# Mutating a nanobody against a pentatricopeptide repeat protein

The target is pentatricopeptide repeat-containing protein At5g15300-like, from Petrosaviidae.

Target sequence: MIRKSRRKREHAEIWPWCRSLRALRQIHGLMVVRGFLSDPSTLRELIFCSAISIPFAMPYALQLFDQIPHPDLFIWNTVIRGAAHTATPLDAVSLFSRMELSGARPNKLTFPFLLRACTKLSSPFLGSQFHSKILKLG

Starting nanobody, numbered sequentially: EVQLVESGGGLVQPGGSLRLSCAASDYTFSDDVMGWYRQAPGKGREFVAAIPNADLTDYADSVKGRFTISRDNSKNTVYLQMNSLRAEDTAVYYCAANGGYGSLELYWGQGTQVTVSS

Modelled complex:
């Protein structure tokens, strides 16, 4: 317990340095070589850096994402958010379909980025469907 | 595919030194993270050291201050300088690398035996 907490604390300060694709590759590789990928917070940070923080790194994020067997809700919402901000926002809708097929349940944080994607796609039909799903979360 | 070839293992007395090398073939790896693991008989592999780049290194607590990892990207080679060796350092030492571009996989060398014995 203490050794795991020390290892996690010693590396918690590396994430502010994840500001470019080169830094992301180095931090990612360190986490793999160090064996930290079993920690869910490490996967969340890698996905957030690549999908959100670093411009044009969404392909990197999807490559990481596709190797995660059971993504948690934070990871799902983060890749949907990232995809909604690319030049191909339909990818966010596709990711949501994958989320539902996997049995993961969306929450209140899943839909704002899907609605943003619908606006970019000029699709009031999809937007209406997502508004209905938001209401059912009640 | 990356092939990793370790060398420099051997028999050494307690307090002695060895330098391990790991050459990567078929591959320019200047951006890849390299590292060393070791496996004592009957035990699992354990982390020893990692080098994401020349200015950033990471070590297991049990080897800090005694082992130094370094790399020479012009030779596609990573090194492990092992000083003040102890019997507990006896193990097969493996080079490891992450292949980059979102990969969660480690690539492994064949290993080189280090034996610390009187």
């Amino acid at each position: 317990m203490i050794r795991k907490s020390r290892r996690k604390r010693e590396h918690a300060e590396i994430w502010p340095w994840c500001r470019s694709l080169r830094a992301l590759r180095q931090i990612h590789g360190l986490m793999v070589v160090r064996g930290f990928l079993s920690d869910p917070s490490t996967l969340r940070e890698l996905i957030f850096c690549s999908a959100i923080s670093i411009p044009f790194a969404m392909p990197y994020a999807l490559q990481l994402f596709d190797q995660i067997p059971h993504p948690d809700l934070f990871i799902w919402n983060t890749v949907i958010r990232g995809a909604a901000h690319t030049a191909t926002p339909l990818d966010a809708v596709s990711l949501f379909s994958r989320m539902e097929l996997s049995g993961a349940r969306p929450n209140k944080l899943t839909f704002p980025f899907l609605l943003r994607a619908c606006t970019k796609l000029s699709s009031p039909f999809l937007g209406s469907q997502f508004h209905s799903k938001i209401l059912k979360l009640g | 595919e990356v092939q990793l070839v370790e060398s420099g293992g051997g028999l050494v007395q307690p307090g002695g030194s060895l330098r391990l090398s790991c050459a990567a073939s078929d591959y320019t790896f200047s951006d890849d993270v390299m590292g060393w693991y070791r496996q004592a008989p009957g035990k699992g592999r354990e982390f020893v050291a990692a080098i994401p780049n020349a200015d950033l290194t990471d070590y297991a607590d049990s080897v800090k201050g005694r082992f130094t990892i370094s790399r020479d990207n012009s030779k596609n080679t990573v090194y492990l300088q092992m000083n003040s060796l102890r019997a507990e350092d006896t193990a097969v030492y493996y080079c490891a690398a992450n292949g980059g571009y979102g990969s969660l996989e480690l690539y492994w060398g064949q290993g080189t035996q280090v034996t610390v014995s009187s």

All structures and binding effects here are computed, not measured.

## N98Y + Y101D

In the binder's CDR3, Asn98 rests against target Gly29 and Val32, while Tyr101 touches target Arg25 and hydrogen-bonds through its backbone to Gln63. Judged against the starting design, the pair is predicted to diminish binding. No reliable pose emerges, though a ring at 98 may crowd the target helix. The starting design remains the current lead.

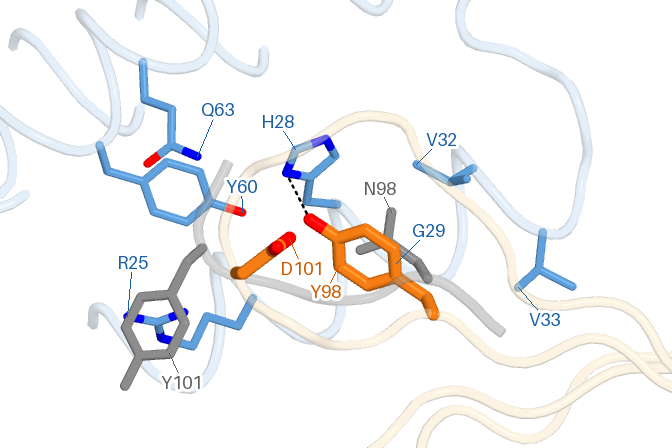
N98Y + Y101D near target Gly29, Val32 and Gln63, with old side chains gray, new ones orange and target residues blue. In every panel, a dashed line is a polar contact in that particular model; the text follows the consensus of the predictions, so the two can differ.

## G35M

Binder Gly35, in CDR1, only grazes target Val33. The predicted call on G35M: it greatly reduces binding. The mutant cannot be placed with confidence, perhaps because there is no room here for a long side chain.

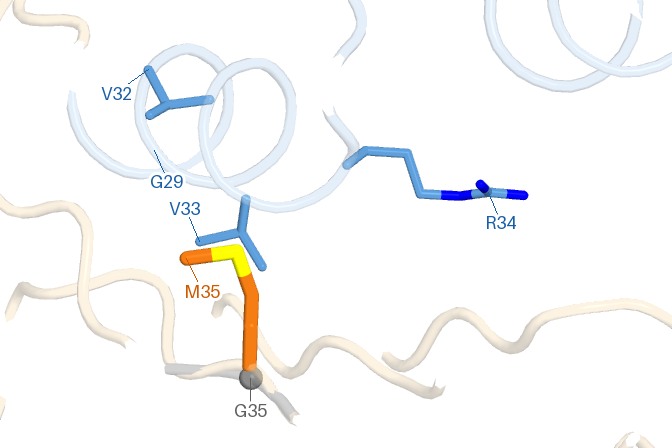
G35M laid onto the earlier pose, near target Val32 and Val33.

## V33I + P52E + Y101N + L106I

Binder Val33 meets target Gln26, Gly29, Leu30 and Val33, with binder Pro52 sharing Gln26 and Leu30. Binder Tyr101 contacts target Arg25 and Gln63, and Leu106 covers target Val32 and Val33. With all four replaced, modelled binding worsens sharply. The pose is unresolved, but a charge beside the target's nonpolar Leu30 is one plausible cost.

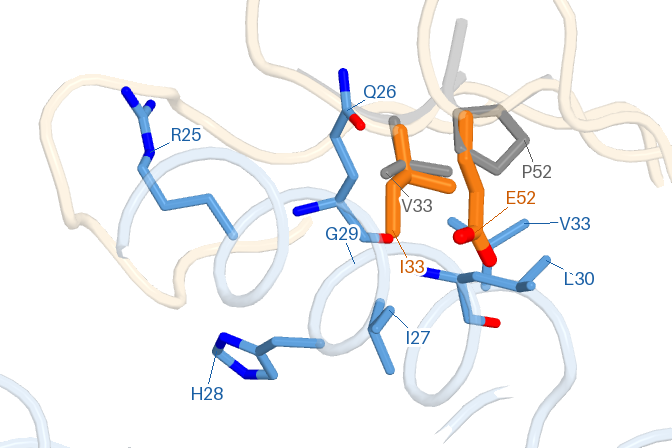
V33I + P52E laid onto the earlier pose, near target Gln26 and Leu30.

## P52Y + L106F

Binder Pro52, in CDR2, lies against target Gln26 and Leu30, and Leu106, in CDR3, against target Val32 and Val33. This mutant's predicted affinity sinks far below the current lead's. Either ring could be too bulky, though no dependable structure shows it.

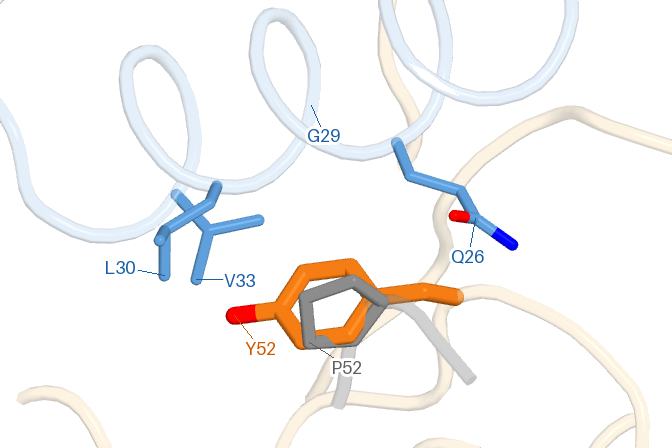
P52Y beside target Gln26 and Leu30.

## S103N

Binder Ser103 hydrogen-bonds through its backbone to target His28. In the S103N mutant, modelled binding is about as strong as in the current lead. The bond survives, as expected for a backbone contact, and binder Tyr101 gains packing against target Gln63. The mutation is not kept.

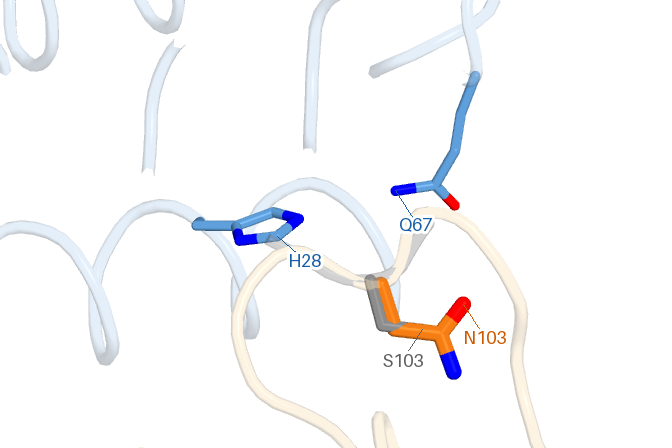
S103N beside target His28 and Gln67.

## D31G + D58Y + N98Q + S103N

Binder Asp31 forms salt bridges with target Arg22 and Arg25, while Asp58 pairs with target Arg34 and hydrogen-bonds to His11. Binder Asn98 touches target Gly29 and Val32, and Ser103 bonds to target His28. This mutant versus the current lead: much weaker, by prediction. It finds no settled pose. S103N was neutral alone, so suspicion falls on the lost acids or the longer side chain at 98.

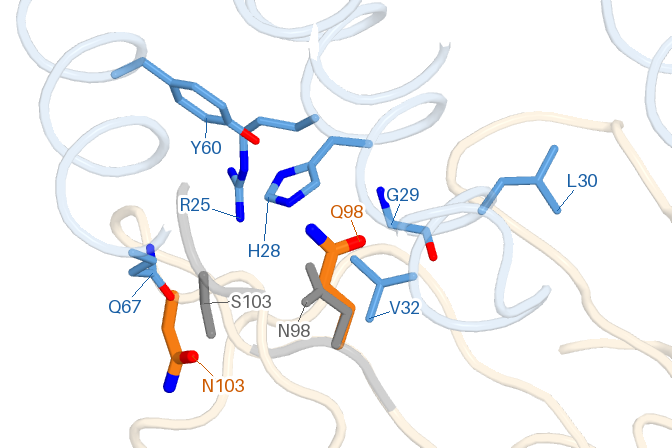
N98Q + S103N laid onto the earlier pose, near target His28, Gly29 and Val32.

## D32E + V33M + G35P + L106F

Binder Asp32 pairs with target Arg25, while binder Val33, Gly35 and Leu106 face the target helix between Gln26 and Val33. Against the current lead, these mutations confer greatly diminished predicted binding. The docking is uncertain; proline may distort the strand at 35, or the larger side chains may crowd the helix.

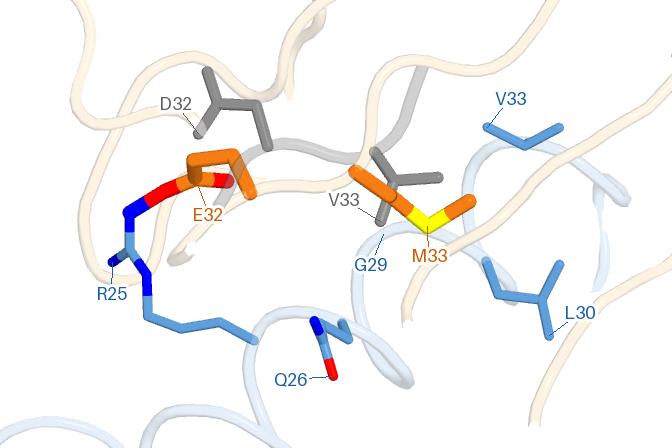
V33M + D32E near target Arg25, Gly29 and Leu30.

## V33I + P52V + L104Y + L106V

Binder Leu104 nestles among target Leu37, Leu64 and Gln67, while binder Val33, Pro52 and Leu106 line the helix around target Gly29. The predicted call: binding is severely reduced. Without a credible pose, blame cannot be assigned, although a tyrosine hydroxyl could sit poorly among leucines.

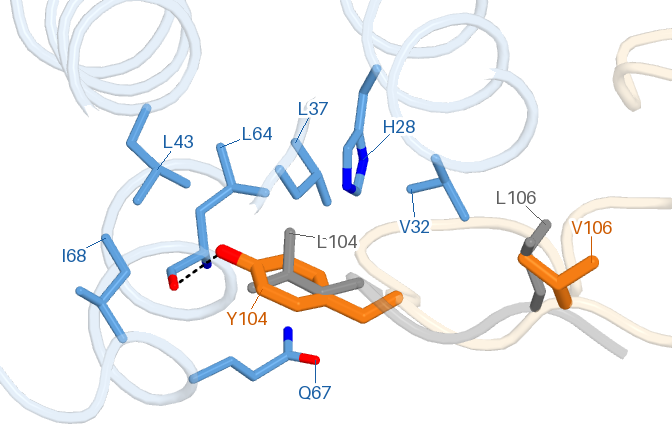
L104Y + L106V near target Val32, Leu37 and Leu64.

## V33M

Here only binder Val33 changes, where it contacts target Gln26, Gly29, Leu30 and Val33. Computed binding worsens, and no firm pose results. Target Gly29 has no side chain and permits a close approach, which methionine may obstruct. The starting design is still the current lead.

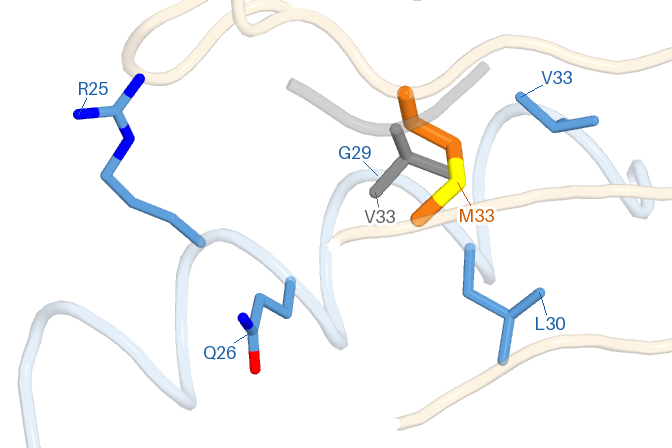
V33M facing target Gln26, Gly29 and Leu30.

## V33A

The same binder Val33, over target Gly29 and its neighbours, now loses two methyl groups. The mutant's predicted affinity rises above the current lead's. Ala33 touches only target Gly29, and binder Asn98 loses its own contact there. Contacts alone do not explain the gain; taken with V33M, it suggests that a smaller residue seats the helix more comfortably. V33A is carried forward.

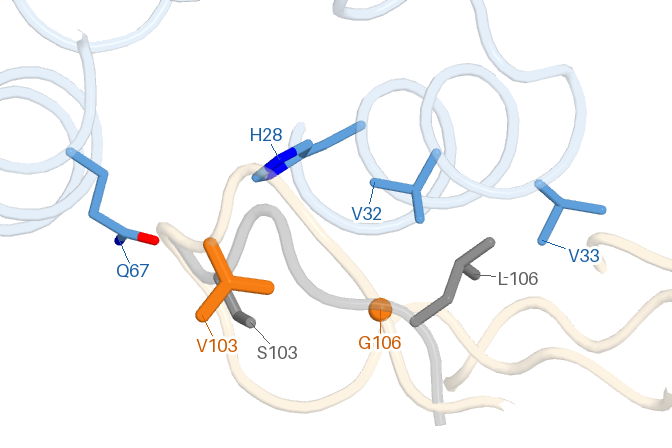
S103V + L106G near target His28, Val32 and Val33.



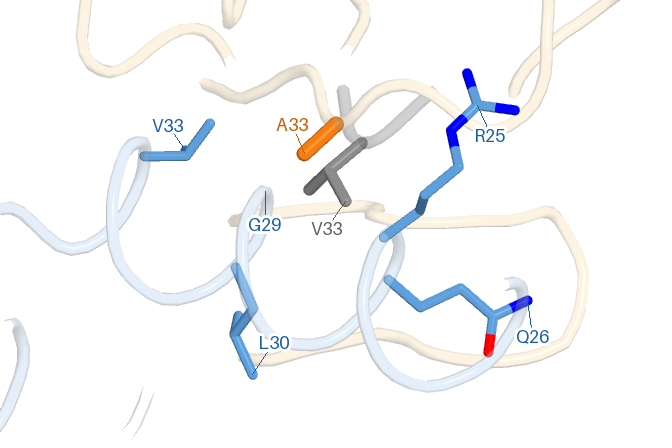
V33A facing target Gly29 and Leu30.

## G102A + L104F

Binder Gly102 and Leu104 both make backbone hydrogen bonds to target Gln67, and Leu104 now sits among target Leu37, Leu43, Leu64 and Gln67. This pair versus the current lead: stronger, by prediction. Both hydrogen bonds persist. Ala102 adds packing against target Tyr60, Gln63 and Leu64, Phe104 extends to target Ile68, and binder Tyr101 bonds to the backbone of target Tyr60. Better filling of this largely nonpolar patch probably helps, though neither mutation is tested alone. Both are kept.

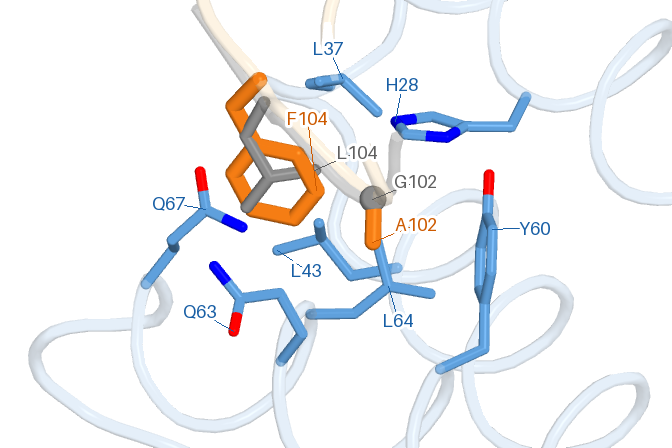
L104F + G102A among target Leu37, Leu43, Tyr60 and Leu64.

## F29S + P52V + T57I + E105R

Binder Pro52 now touches target Leu30, Glu105 skims target Val32, and binder Phe29 and Thr57 have no lasting contact. Judged against the current lead, the set improves predicted binding. Val52 reaches both target Gln26 and Leu30, while the other three new residues make little or no contact. Binder Asp31 gains a salt bridge to target Arg22 and a hydrogen bond to Gln26, though Tyr101 loses its bond to target Tyr60. The gain may reflect better seating on the helix. All four are kept.

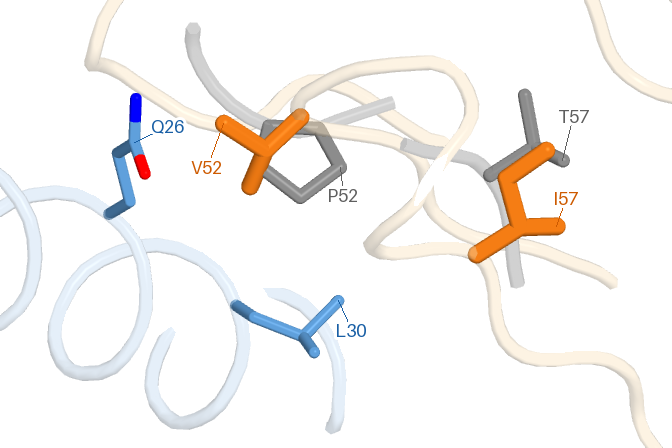
P52V + T57I with target Gln26 and Leu30.

## N53D

Binder Asn53 only brushes target Gln26 in the current lead. The predicted call on N53D: essentially no effect on binding. Asp53 stays peripheral, probably explaining the indifference, and binder Leu56 replaces Val52 against target Leu30. The mutation is dropped.

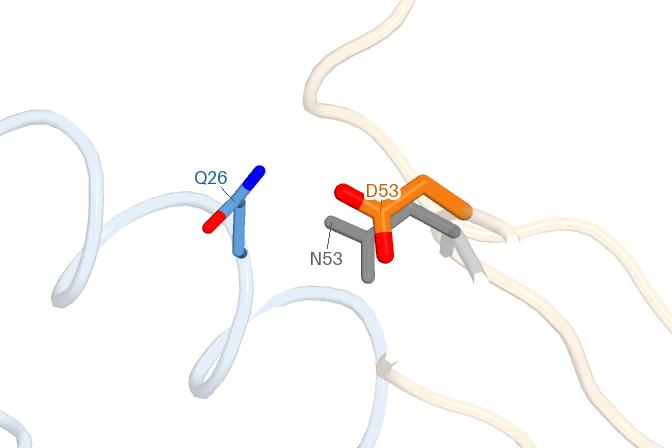
N53D beside target Gln26.

## D31R + V52T

Binder Asp31 engages target Arg22, Arg25 and Gln26, and Val52 touches target Gln26 and Leu30. With both replaced, modelled binding roughly holds. Arg31 makes no steady contact, but binder Thr52, Asn53 and the Ala54 backbone hydrogen-bond to target Gln26, possibly offsetting the lost salt bridge. The current lead stands.

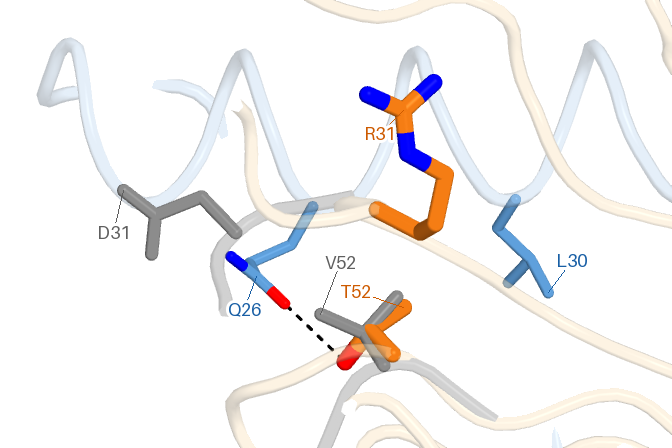
D31R + V52T near target Gln26 and Leu30, with the old binder laid onto the new pose.

## G35P + L56A + Y101M + A102K

Binder Gly35 grazes target Val33, and Leu56 touches target Ile14 and Gln26. Binder Tyr101 and Ala102 lie against target Tyr60 and Gln63, the alanine also reaching Leu64. This mutant's predicted affinity falls far below the current lead's. No trustworthy pose remains; lysine may not fit the alanine's site, and proline at 35 is again suspect.

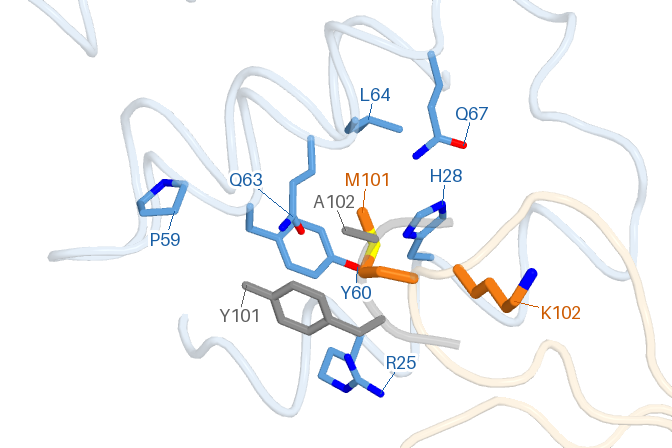
Y101M + A102K near target Tyr60, Gln63 and Leu64.

## S29A + D31Y + G100Y + L106I

Binder Ser29 and Gly100 skim target Arg25, Asp31 pairs with target Arg22, and Leu106 covers target Val32 and Val33. In this mutant, computed binding is about as strong as in the current lead. Ala29, Tyr31 and Tyr100 make no steady contact, while Ile106 retains target Val32. New packing of binder Asp32 on target Arg25 and binder Leu56 on target Leu30 may compensate. The set is not kept.

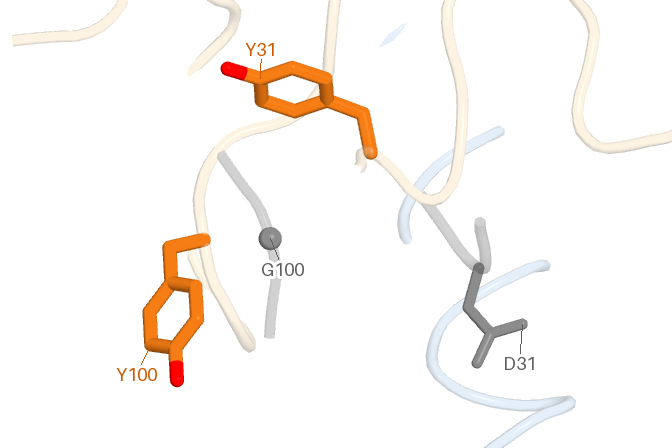
D31Y + G100Y, with the old binder laid onto the new pose and no target residue close enough to draw.

## What the predictions favor

The best design carries F29S + V33A + P52V + T57I + G102A + L104F + E105R and is predicted to bind far better than the start.

Final sequence: EVQLVESGGGLVQPGGSLRLSCAASDYTSSDDAMGWYRQAPGKGREFVAAIVNADLIDYADSVKGRFTISRDNSKNTVYLQMNSLRAEDTAVYYCAANGGYASFRLYWGQGTQVTVSS

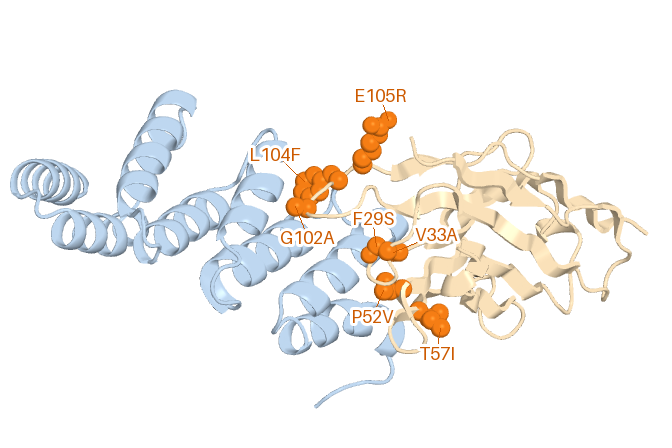
The final complex, with the target pale blue, the binder pale orange and changed side chains as orange spheres.

The predictions favor a small residue at binder position 33, opposite target Gly29; alanine there is the only gain isolated by a single mutation. Around it, nonpolar binder Ala50, Val52 and Leu106 cover target Leu30, Val32 and Val33, while framework Tyr37 bonds to the target backbone.

In CDR3, they favor Ala102 together with Phe104 against the target patch spanning Leu37, Leu43, Tyr60, Leu64 and Ile68, with backbone hydrogen bonds to target His28 and Gln67. Binder Asp32 and Asp58 complement target Arg25 and Arg34, whereas binder Asp31 appears replaceable when other contacts compensate.

They disfavor methionine at binder position 33 or 35. Proline at 35, larger residues at 98 and replacement of Tyr101 also look risky, though these appear only in combinations.